Tuning a minibinder against an Amycolatopsis SMI1/KNR4 family protein

The surface this binder covers is a patch of beta strands and flanking loops on an SMI1/KNR4 family protein from Amycolatopsis. It mixes many acidic side chains with arginines, aromatic rings and a glycine-rich loop carrying a methionine. The 93-residue minibinder meets it with its first two helices and the loop between them.

Target sequence: MDDLIADLDTSTFMPVEGFAVRLFPRGSGMGDGLRFIDGEDTVLAEFSWWDNVEVTLRDWTLDDVPLGTSQEPFRESDQCWFLLIWREGEDVLIAESDDPGEPVFERRSRVPASAYLDAWKAALREARPPSP

Starting binder: SNLSEEEKKSIFNKAQKAAREIRKILRKEGLPGLTSKVQDLVIEAAFELLKEADHEIRRDVVNNFIDDLKNQGLSDETIRVIVKGLIEFIKSQ

Modelled complex:
Amino acid sequence: MDDLIADLDTSTFMPVEGFAVRLFPRGSGMGDGLRFIDGEDTVLAEFSWWDNVEVTLRDWTLDDVPLGTSQEPFRESDQCWFLLIWREGEDVLIAESDDPGEPVFERRSRVPASAYLDAWKAALREARPPSP
Amino acid sequence: SNLSEEEKKSIFNKAQKAAREIRKILRKEGLPGLTSKVQDLVIEAAFELLKEADHEIRRDVVNNFIDDLKNQGLSDETIRVIVKGLIEFIKSQ
């Protein structure tokens, strides 16, 4: 068990309605982005590591999406932020902290695993060029 | 000015951090989070402020940003918190 996850009470993870994964290519010089959003278009997270998100995602399958286990969660962090994503039974748990040095994961979201994977499948399809 | 691609990427990464910091502040204040469009506006304003040293140009960027936030229908309170958070982030850089 990852030490950060061991102290997180899964009952505190709040359901997210209308979960989606959104691509926002910005064109040259600005980089691209990928966002997790809810049904109100509220940004839950934005990944900053890829420069051209559509090109990056074209070769991905569902095995490549950000998702780990309770022993090896997916992790992303910078100076202001820390994100964990892992599967727990039929759910995907998303824990976000505003303090990466002493993370308490004050934002805790729960998404059904099927909805998480469906959202990613749609994003991966969107990243591929349309057929003629 | 002509920025290299590495300089643009560095500034963009900082602009994304500004948006995350503002989301953090909004949560602490009990205010609505950023929509995708508003987060784009924050990132764009932060990018321009981070690359520009001229105070008059920076003021124009902030004024245009405020107008853009109003056009998104945000409350005056939310706008003040976002703008204060942006300015404080830029000063810390």
């Amino acid at each position: 068990m990852d030490d950060l996850i061991a102290d997180l009470d899964t009952s505190t993870f709040m359901p997210v309605e209308g979960f989606a994964v959104r691509l926002f290519p910005r064109g040259s010089g600005m980089g691209d982005g990928l966002r997790f959003i809810d049904g109100e278009d509220t940004v839950l997270a934005e990944f900053s590591w890829w420069d051209n998100v559509e090109v990056t995602l074209r070769d991905w399958t569902l095995d490549d999406v950000p998702l780990g286990t309770s022993q090896e969660p997916f992790r992303e962090s910078d100076q202001c932020w820390f994100l964990l994503i892992w599967r727990e039974g039929e759910d995907v748990l998303i824990a976000e902290s505003d303090d990466p040095g002493e993370p308490v994961f004050e934002r805790r979201s729960r998404v059904p695993a099927s909805a998480y994977l469906d959202a990613w499948k749609a994003a991966l399809r969107e990243a591929r060029p349309p057929s003629p | 000015s002509n920025l290299s691609e590495e300089e643009k990427k560095s500034i963009f990464n900082k602009a994304q951090k500004a948006a995350r910091e503002i989301r953090k502040i909004l949560r602490k204040e009990g205010l609505p989070g950023l929509t995708s469009k508003v987060q784009d506006l924050v990132i764009e304003a932060a990018f321009e402020l981070l690359k520009e040293a001229d105070h008059e140009i920076r003021r124009d960027v902030v004024n245009n940003f405020i107008d853009d936030l109003k056009n998104q229908g945000l409350s005056d309170e939310t706008i003040r918190v976002i703008v204060k958070g942006l300015i404080e982030f830029i000063k810390s850089q």

Every complex here is a computed model, so the contacts and binding outcomes are predictions, not measurements. Each design is built from the best design so far and compared with it, and all mutations are in the binder.

1. Arg27Trp/Thr35Tyr/Asp40Tyr is computed to be strongly unfavorable. In the starting binder, Arg27 on helix 1 forms a salt bridge with target Asp98, Asp40 on helix 2 pairs with target Arg26 and Arg35, and Thr35 lies in the connecting loop. Aromatic rings cannot replace those charges, but the mutant has no reliable binding pose, and the mutations cannot be judged separately here.

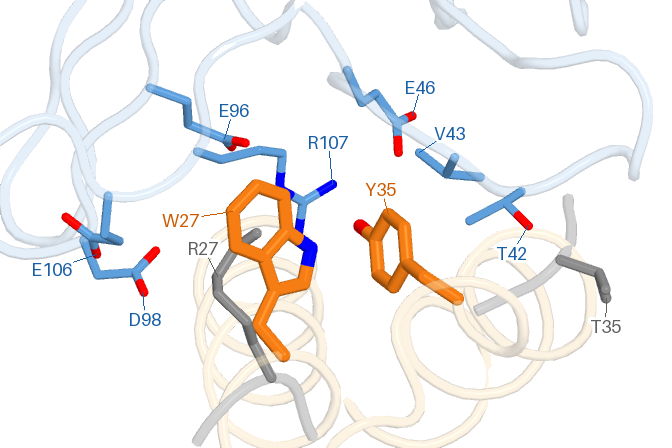
Arg27Trp and Thr35Tyr overlaid on the earlier pose, with old side chains gray, new ones orange, and target residues including Val43, Asp98 and Arg107 blue. Each close-up shows one of several predicted models, with close polar atoms joined by dashes; the text goes by what most predictions agree on, which may be fewer bonds.

2. Glu5Leu/Arg20Gln/Arg27Asp, all on helix 1, is computed to be highly unfavorable. Glu5 only grazes target Gly29, whereas the arginines pair with target Asp78 and Asp98. No dependable complex emerges, possibly because the helix loses positive charge and presents an acid to an acidic surface.

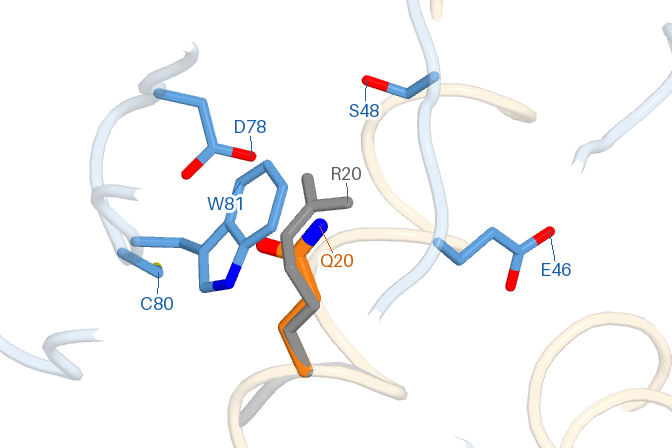
Arg20Gln overlaid on the earlier pose, near target Asp78, Cys80 and Trp81.

3. Arg20Trp is computed to be neutral. The arginine pairs with target Asp78 and rests against Trp81, while tryptophan lies against Cys80 and Trp81. Binder Asp40 and Ile43 also lose touch with target Arg26. New nonpolar contact may offset these losses, and the starting binder is retained.

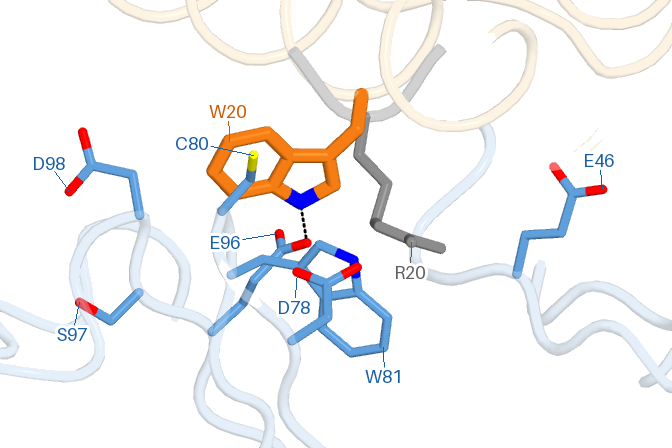
Arg20Trp beside target Asp78, Cys80 and Trp81.

4. For Thr35Lys, the computed effect is strongly unfavorable. Threonine only brushes the target stretch from Glu40 to Val43, yet with lysine the binder cannot be placed reliably. The nearby acids might seem to invite a positive charge, so size or loop shape probably matters more.

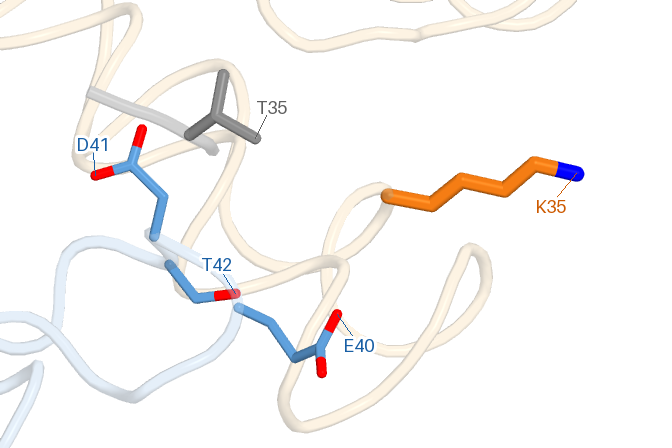
Thr35Lys overlaid on the earlier pose, with target Glu40, Asp41 and Thr42.

5. Thr35Tyr alone is computed to be very unfavorable. Threonine's light contact again gives way to an uncertain pose, suggesting that this loop position has little room. This mutation could by itself account for the result of design 1, though that does not clear the other two.

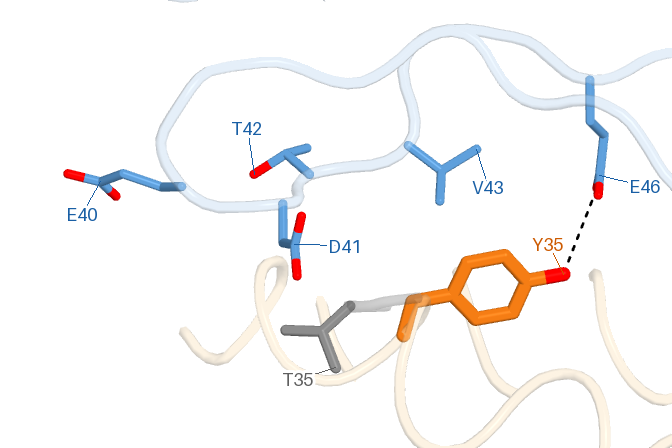
Thr35Tyr with target Glu40, Asp41, Thr42 and Val43.

6. Phe47Leu, on helix 2, makes essentially no computed difference. Phenylalanine leans on target Met30, while leucine finds no lasting partner, and some neighboring contacts with target Arg26 and Arg35 disappear. The ring appears dispensable, but leucine is not carried forward.

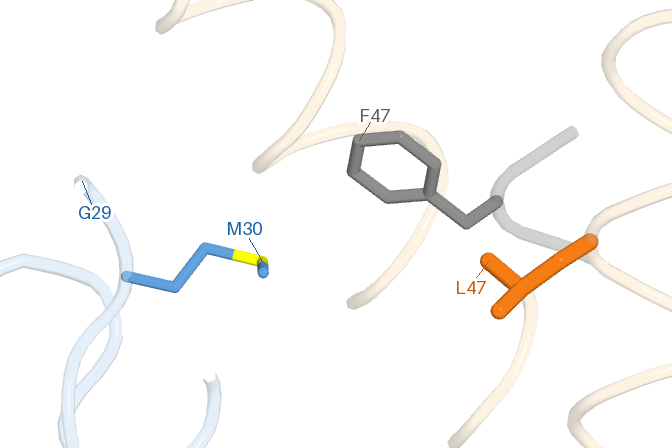
Phe47Leu near target Gly29 and Met30.

7. Arg20Met is computed to be neutral. Methionine gives up the salt bridge to target Asp78 and settles against Cys80, Trp81 and Asp98, with the same losses at target Arg26 as in design 3. Position 20 seems able to do without charge when its side chain still reaches Trp81.

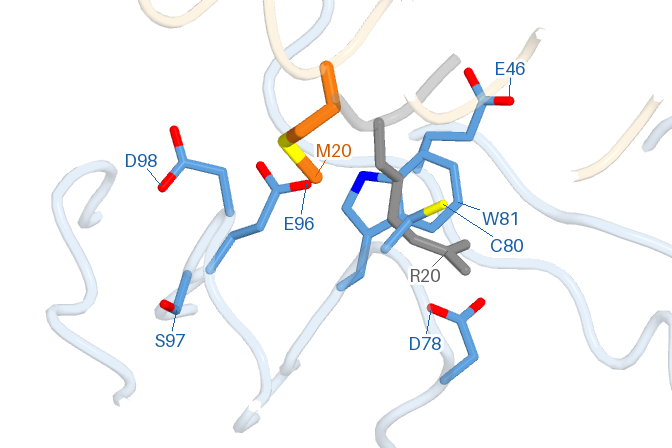
Arg20Met among target Asp78, Cys80, Trp81 and Asp98.

8. Together, Arg20Lys/Lys24His/Thr35Phe are computed to be strongly unfavorable. Beforehand, Arg20 meets target Asp78 and Trp81, and Lys24 rests on target Asp98; afterward, there is no trustworthy pose to inspect. Designs 4 and 5 make bulk at position 35 the likeliest cause, although it is not isolated here.

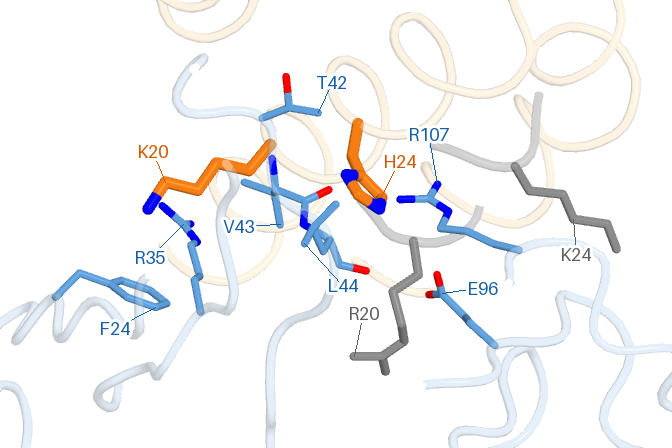
Arg20Lys and Lys24His overlaid on the earlier pose, with target residues including Val43, Glu96 and Arg107.

9. Lys17Asn leaves the computed outcome about the same. This helix 1 position trades a glancing contact with target Gln79 for contact with Cys80, apparently an even exchange. The starting binder remains the best design so far.

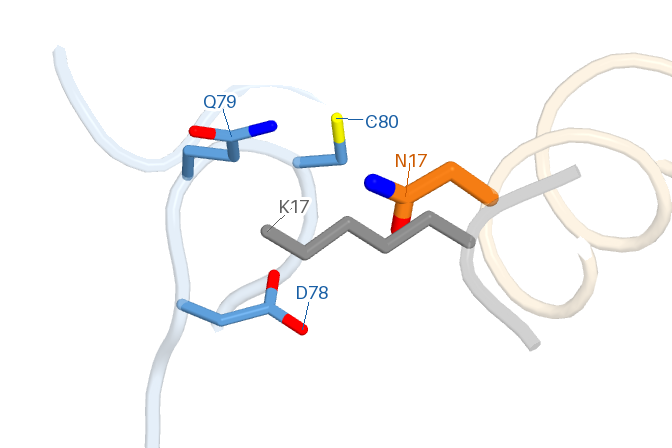
Lys17Asn beside target Asp78, Gln79 and Cys80.

10. Val38Ala is computed to be strongly favorable and becomes the best design so far. Neither side chain at this helix 2 position makes sustained contact with the target. Elsewhere, binder Ser36 gains a hydrogen bond to target Asp41, while binder Arg23 loses both its salt bridge to Glu96 and its proximity to the like-charged Arg107. These shifts do not clearly explain so large a gain; a smaller residue may let the helix and adjacent loop settle differently.

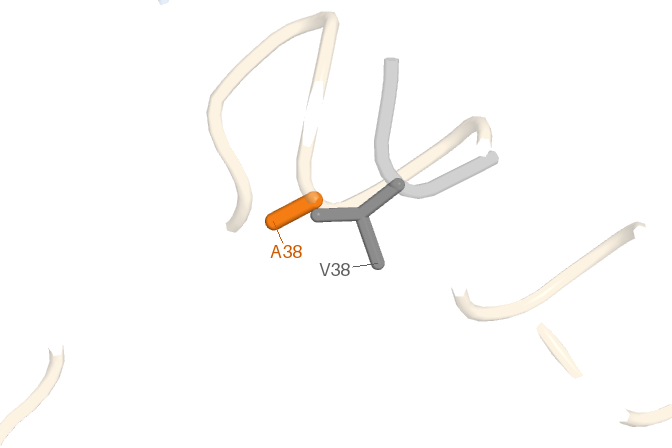
Val38Ala, with no target residue near enough to be drawn.

11. Gln16Trp/Arg20His/Gly33Gln is computed to be favorable, and all three are carried forward with Ala38. Gln16 on helix 1 only skims the target in the previous best, whereas tryptophan lies against target Phe24, Gly33, Glu46, Phe47 and Ser48 and hydrogen-bonds to the Met30 backbone. An indole suits such a site, offering a broad face and an NH donor. Binder His20 keeps contact with target Trp81 without the Asp78 salt bridge, and Gln33 in the loop stays marginal. Trp16 looks like the main contributor, but this design alone cannot establish that.

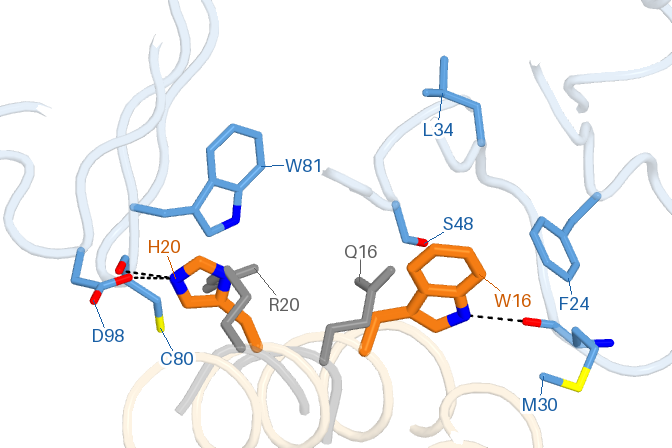
Gln16Trp and Arg20His with target Phe24, Met30, Ser48 and Trp81.

12. Leu34Phe/Thr35His/Gln39His is computed to be highly unfavorable. Position 34 loses its backbone hydrogen bond to target Val43, and His35 has looser contact with Asp41 than threonine does. On helix 2, His39 keeps glutamine's hydrogen bond to target Glu46 but loses contact with Arg35. Bulkier residues may lift the loop from the target, although the blame cannot be divided.

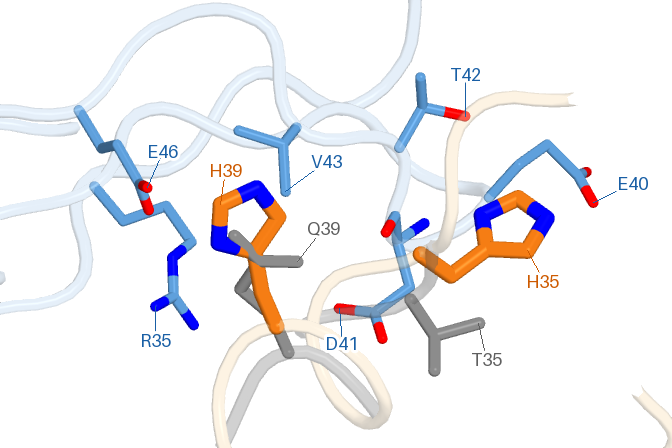
Gln39His and Thr35His near target Arg35, Asp41, Val43 and Glu46.

13. With Phe12Leu/Arg23Lys/Lys37Leu, the computed result is strongly unfavorable. Phe12 on helix 1 covers target Gly29, Met30 and Gly31, while leucine reaches only Gly31. Lys23 pairs with target Glu46 and Glu96 but lacks arginine's contact with Val43 and hydrogen bond to the Leu44 backbone. Position 37 on helix 2 gains a backbone hydrogen bond to target Asp41. Taken together, the new polar contacts seem a poor substitute for the lost fit.

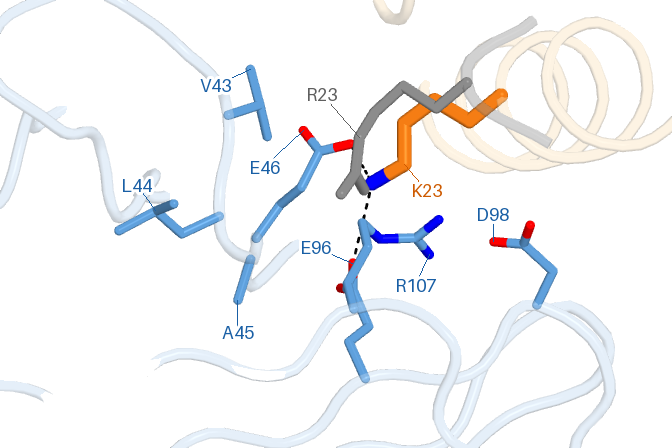
Arg23Lys with target Val43, Leu44, Glu46 and Glu96.

14. Thr35Ser is computed to be neutral, so threonine stays. Serine touches target Asp41 more lightly, while binder Ser36 picks up contact with target Ile37. As the only tolerated replacement tried here, serine supports the idea that position 35 needs to be small.

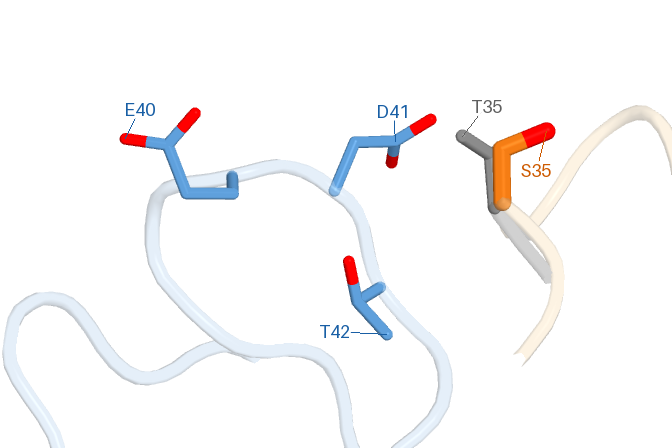
Thr35Ser beside target Glu40, Asp41 and Thr42.

15. The reversion Trp16Gln is computed to be strongly unfavorable. Glutamine hydrogen-bonds to target Glu46 and Ser48 but gives up the contacts with Phe24, Gly33, Phe47 and the Met30 backbone. The backbone bond from binder Leu34 to target Val43 also goes. Because His20 and Gln33 remain, this isolates the value of Trp16 in the best design so far.

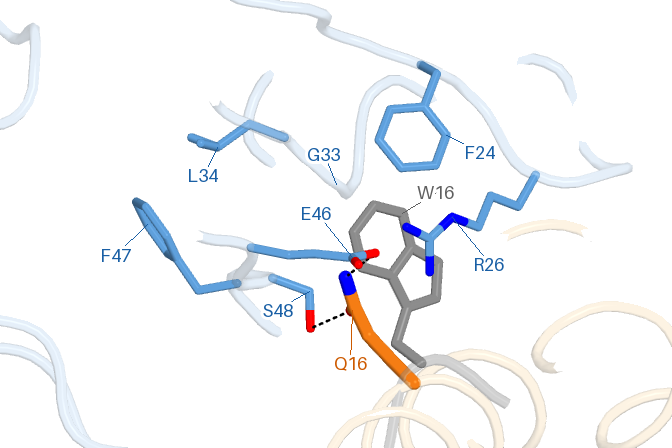
Trp16Gln among target Phe24, Gly33, Glu46, Phe47 and Ser48.

16. Ile43Asp, on helix 2, is computed to be very unfavorable. Isoleucine gives target Met30 a nonpolar neighbor. Aspartate still touches Met30 and gains a salt bridge to target Arg35, but it sits near the negative Glu46, and binder Trp16 loses its hydrogen bond to the Met30 backbone. Repulsion and the cost of stripping water from a charge plausibly outweigh the new pairing.

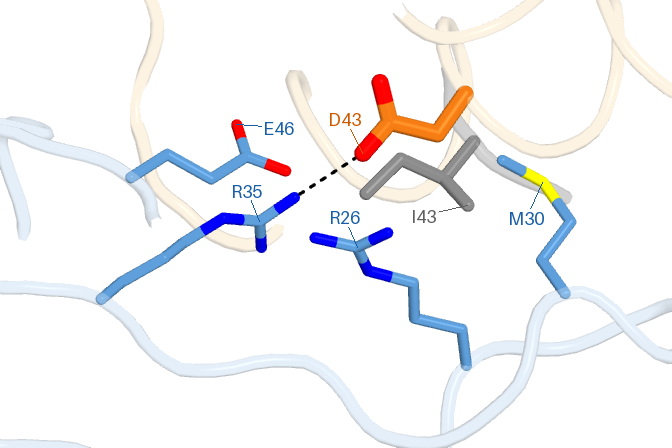
Ile43Asp with target Arg26, Met30, Arg35 and Glu46.

17. For Trp16Tyr, the computed change is strongly unfavorable. Tyrosine retains contact with target Glu46 and Ser48 but misses Phe24, Gly33, Phe47 and the Met30 backbone, and binder Phe12 loses target Gly29 and Gly31. An aromatic ring is apparently not enough without the indole's size and well-placed donor.

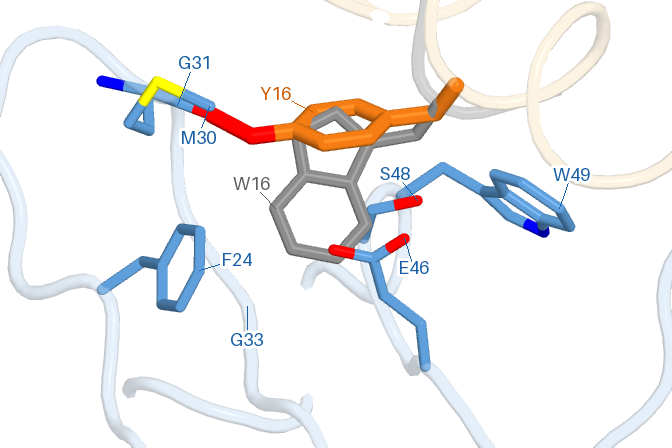
Trp16Tyr near target Phe24, Met30, Glu46 and Ser48.

The best overall is design 11, which carries Gln16Trp/Arg20His/Gly33Gln/Val38Ala. It is computed to be strongly favorable relative to the start, and its interface is modeled with confidence.

Final binder: SNLSEEEKKSIFNKAWKAAHEIRKILRKEGLPQLTSKAQDLVIEAAFELLKEADHEIRRDVVNNFIDDLKNQGLSDETIRVIVKGLIEFIKSQ

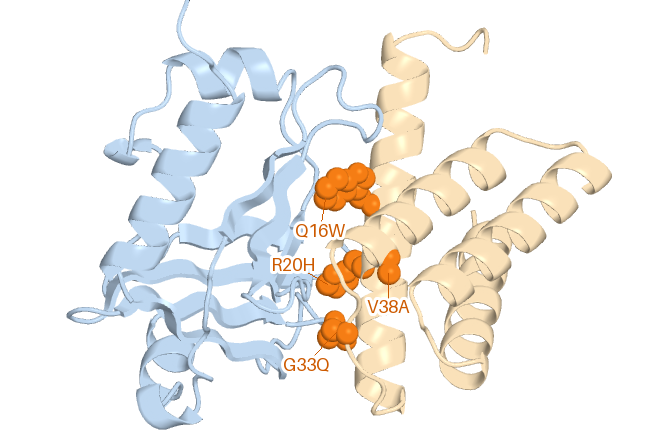
The final complex, with the target pale blue, the binder pale orange and side chains that differ from the start as orange spheres.

For this target, the predictions favor tryptophan at binder position 16, reaching target Phe24, Phe47 and the Met30 backbone. They also favor threonine or serine at 35 and alanine over valine at 38, around a stretch whose backbone bonds to target Asp41 and Val43. Position 43 does better with nonpolar isoleucine beside target Met30. Binder Phe12, Arg23, Arg27, Leu34, Gln39 and Asp40 also carry the interface and look worth keeping, though they are changed only in combinations, and the hydrogen-bonding Ser36 is untested. Positions 17, 20 and 47 tolerate some change. The changes to avoid are glutamine or tyrosine in place of Trp16, a large side chain at 35 and aspartate at 43, even where they promise a new hydrogen bond or salt bridge.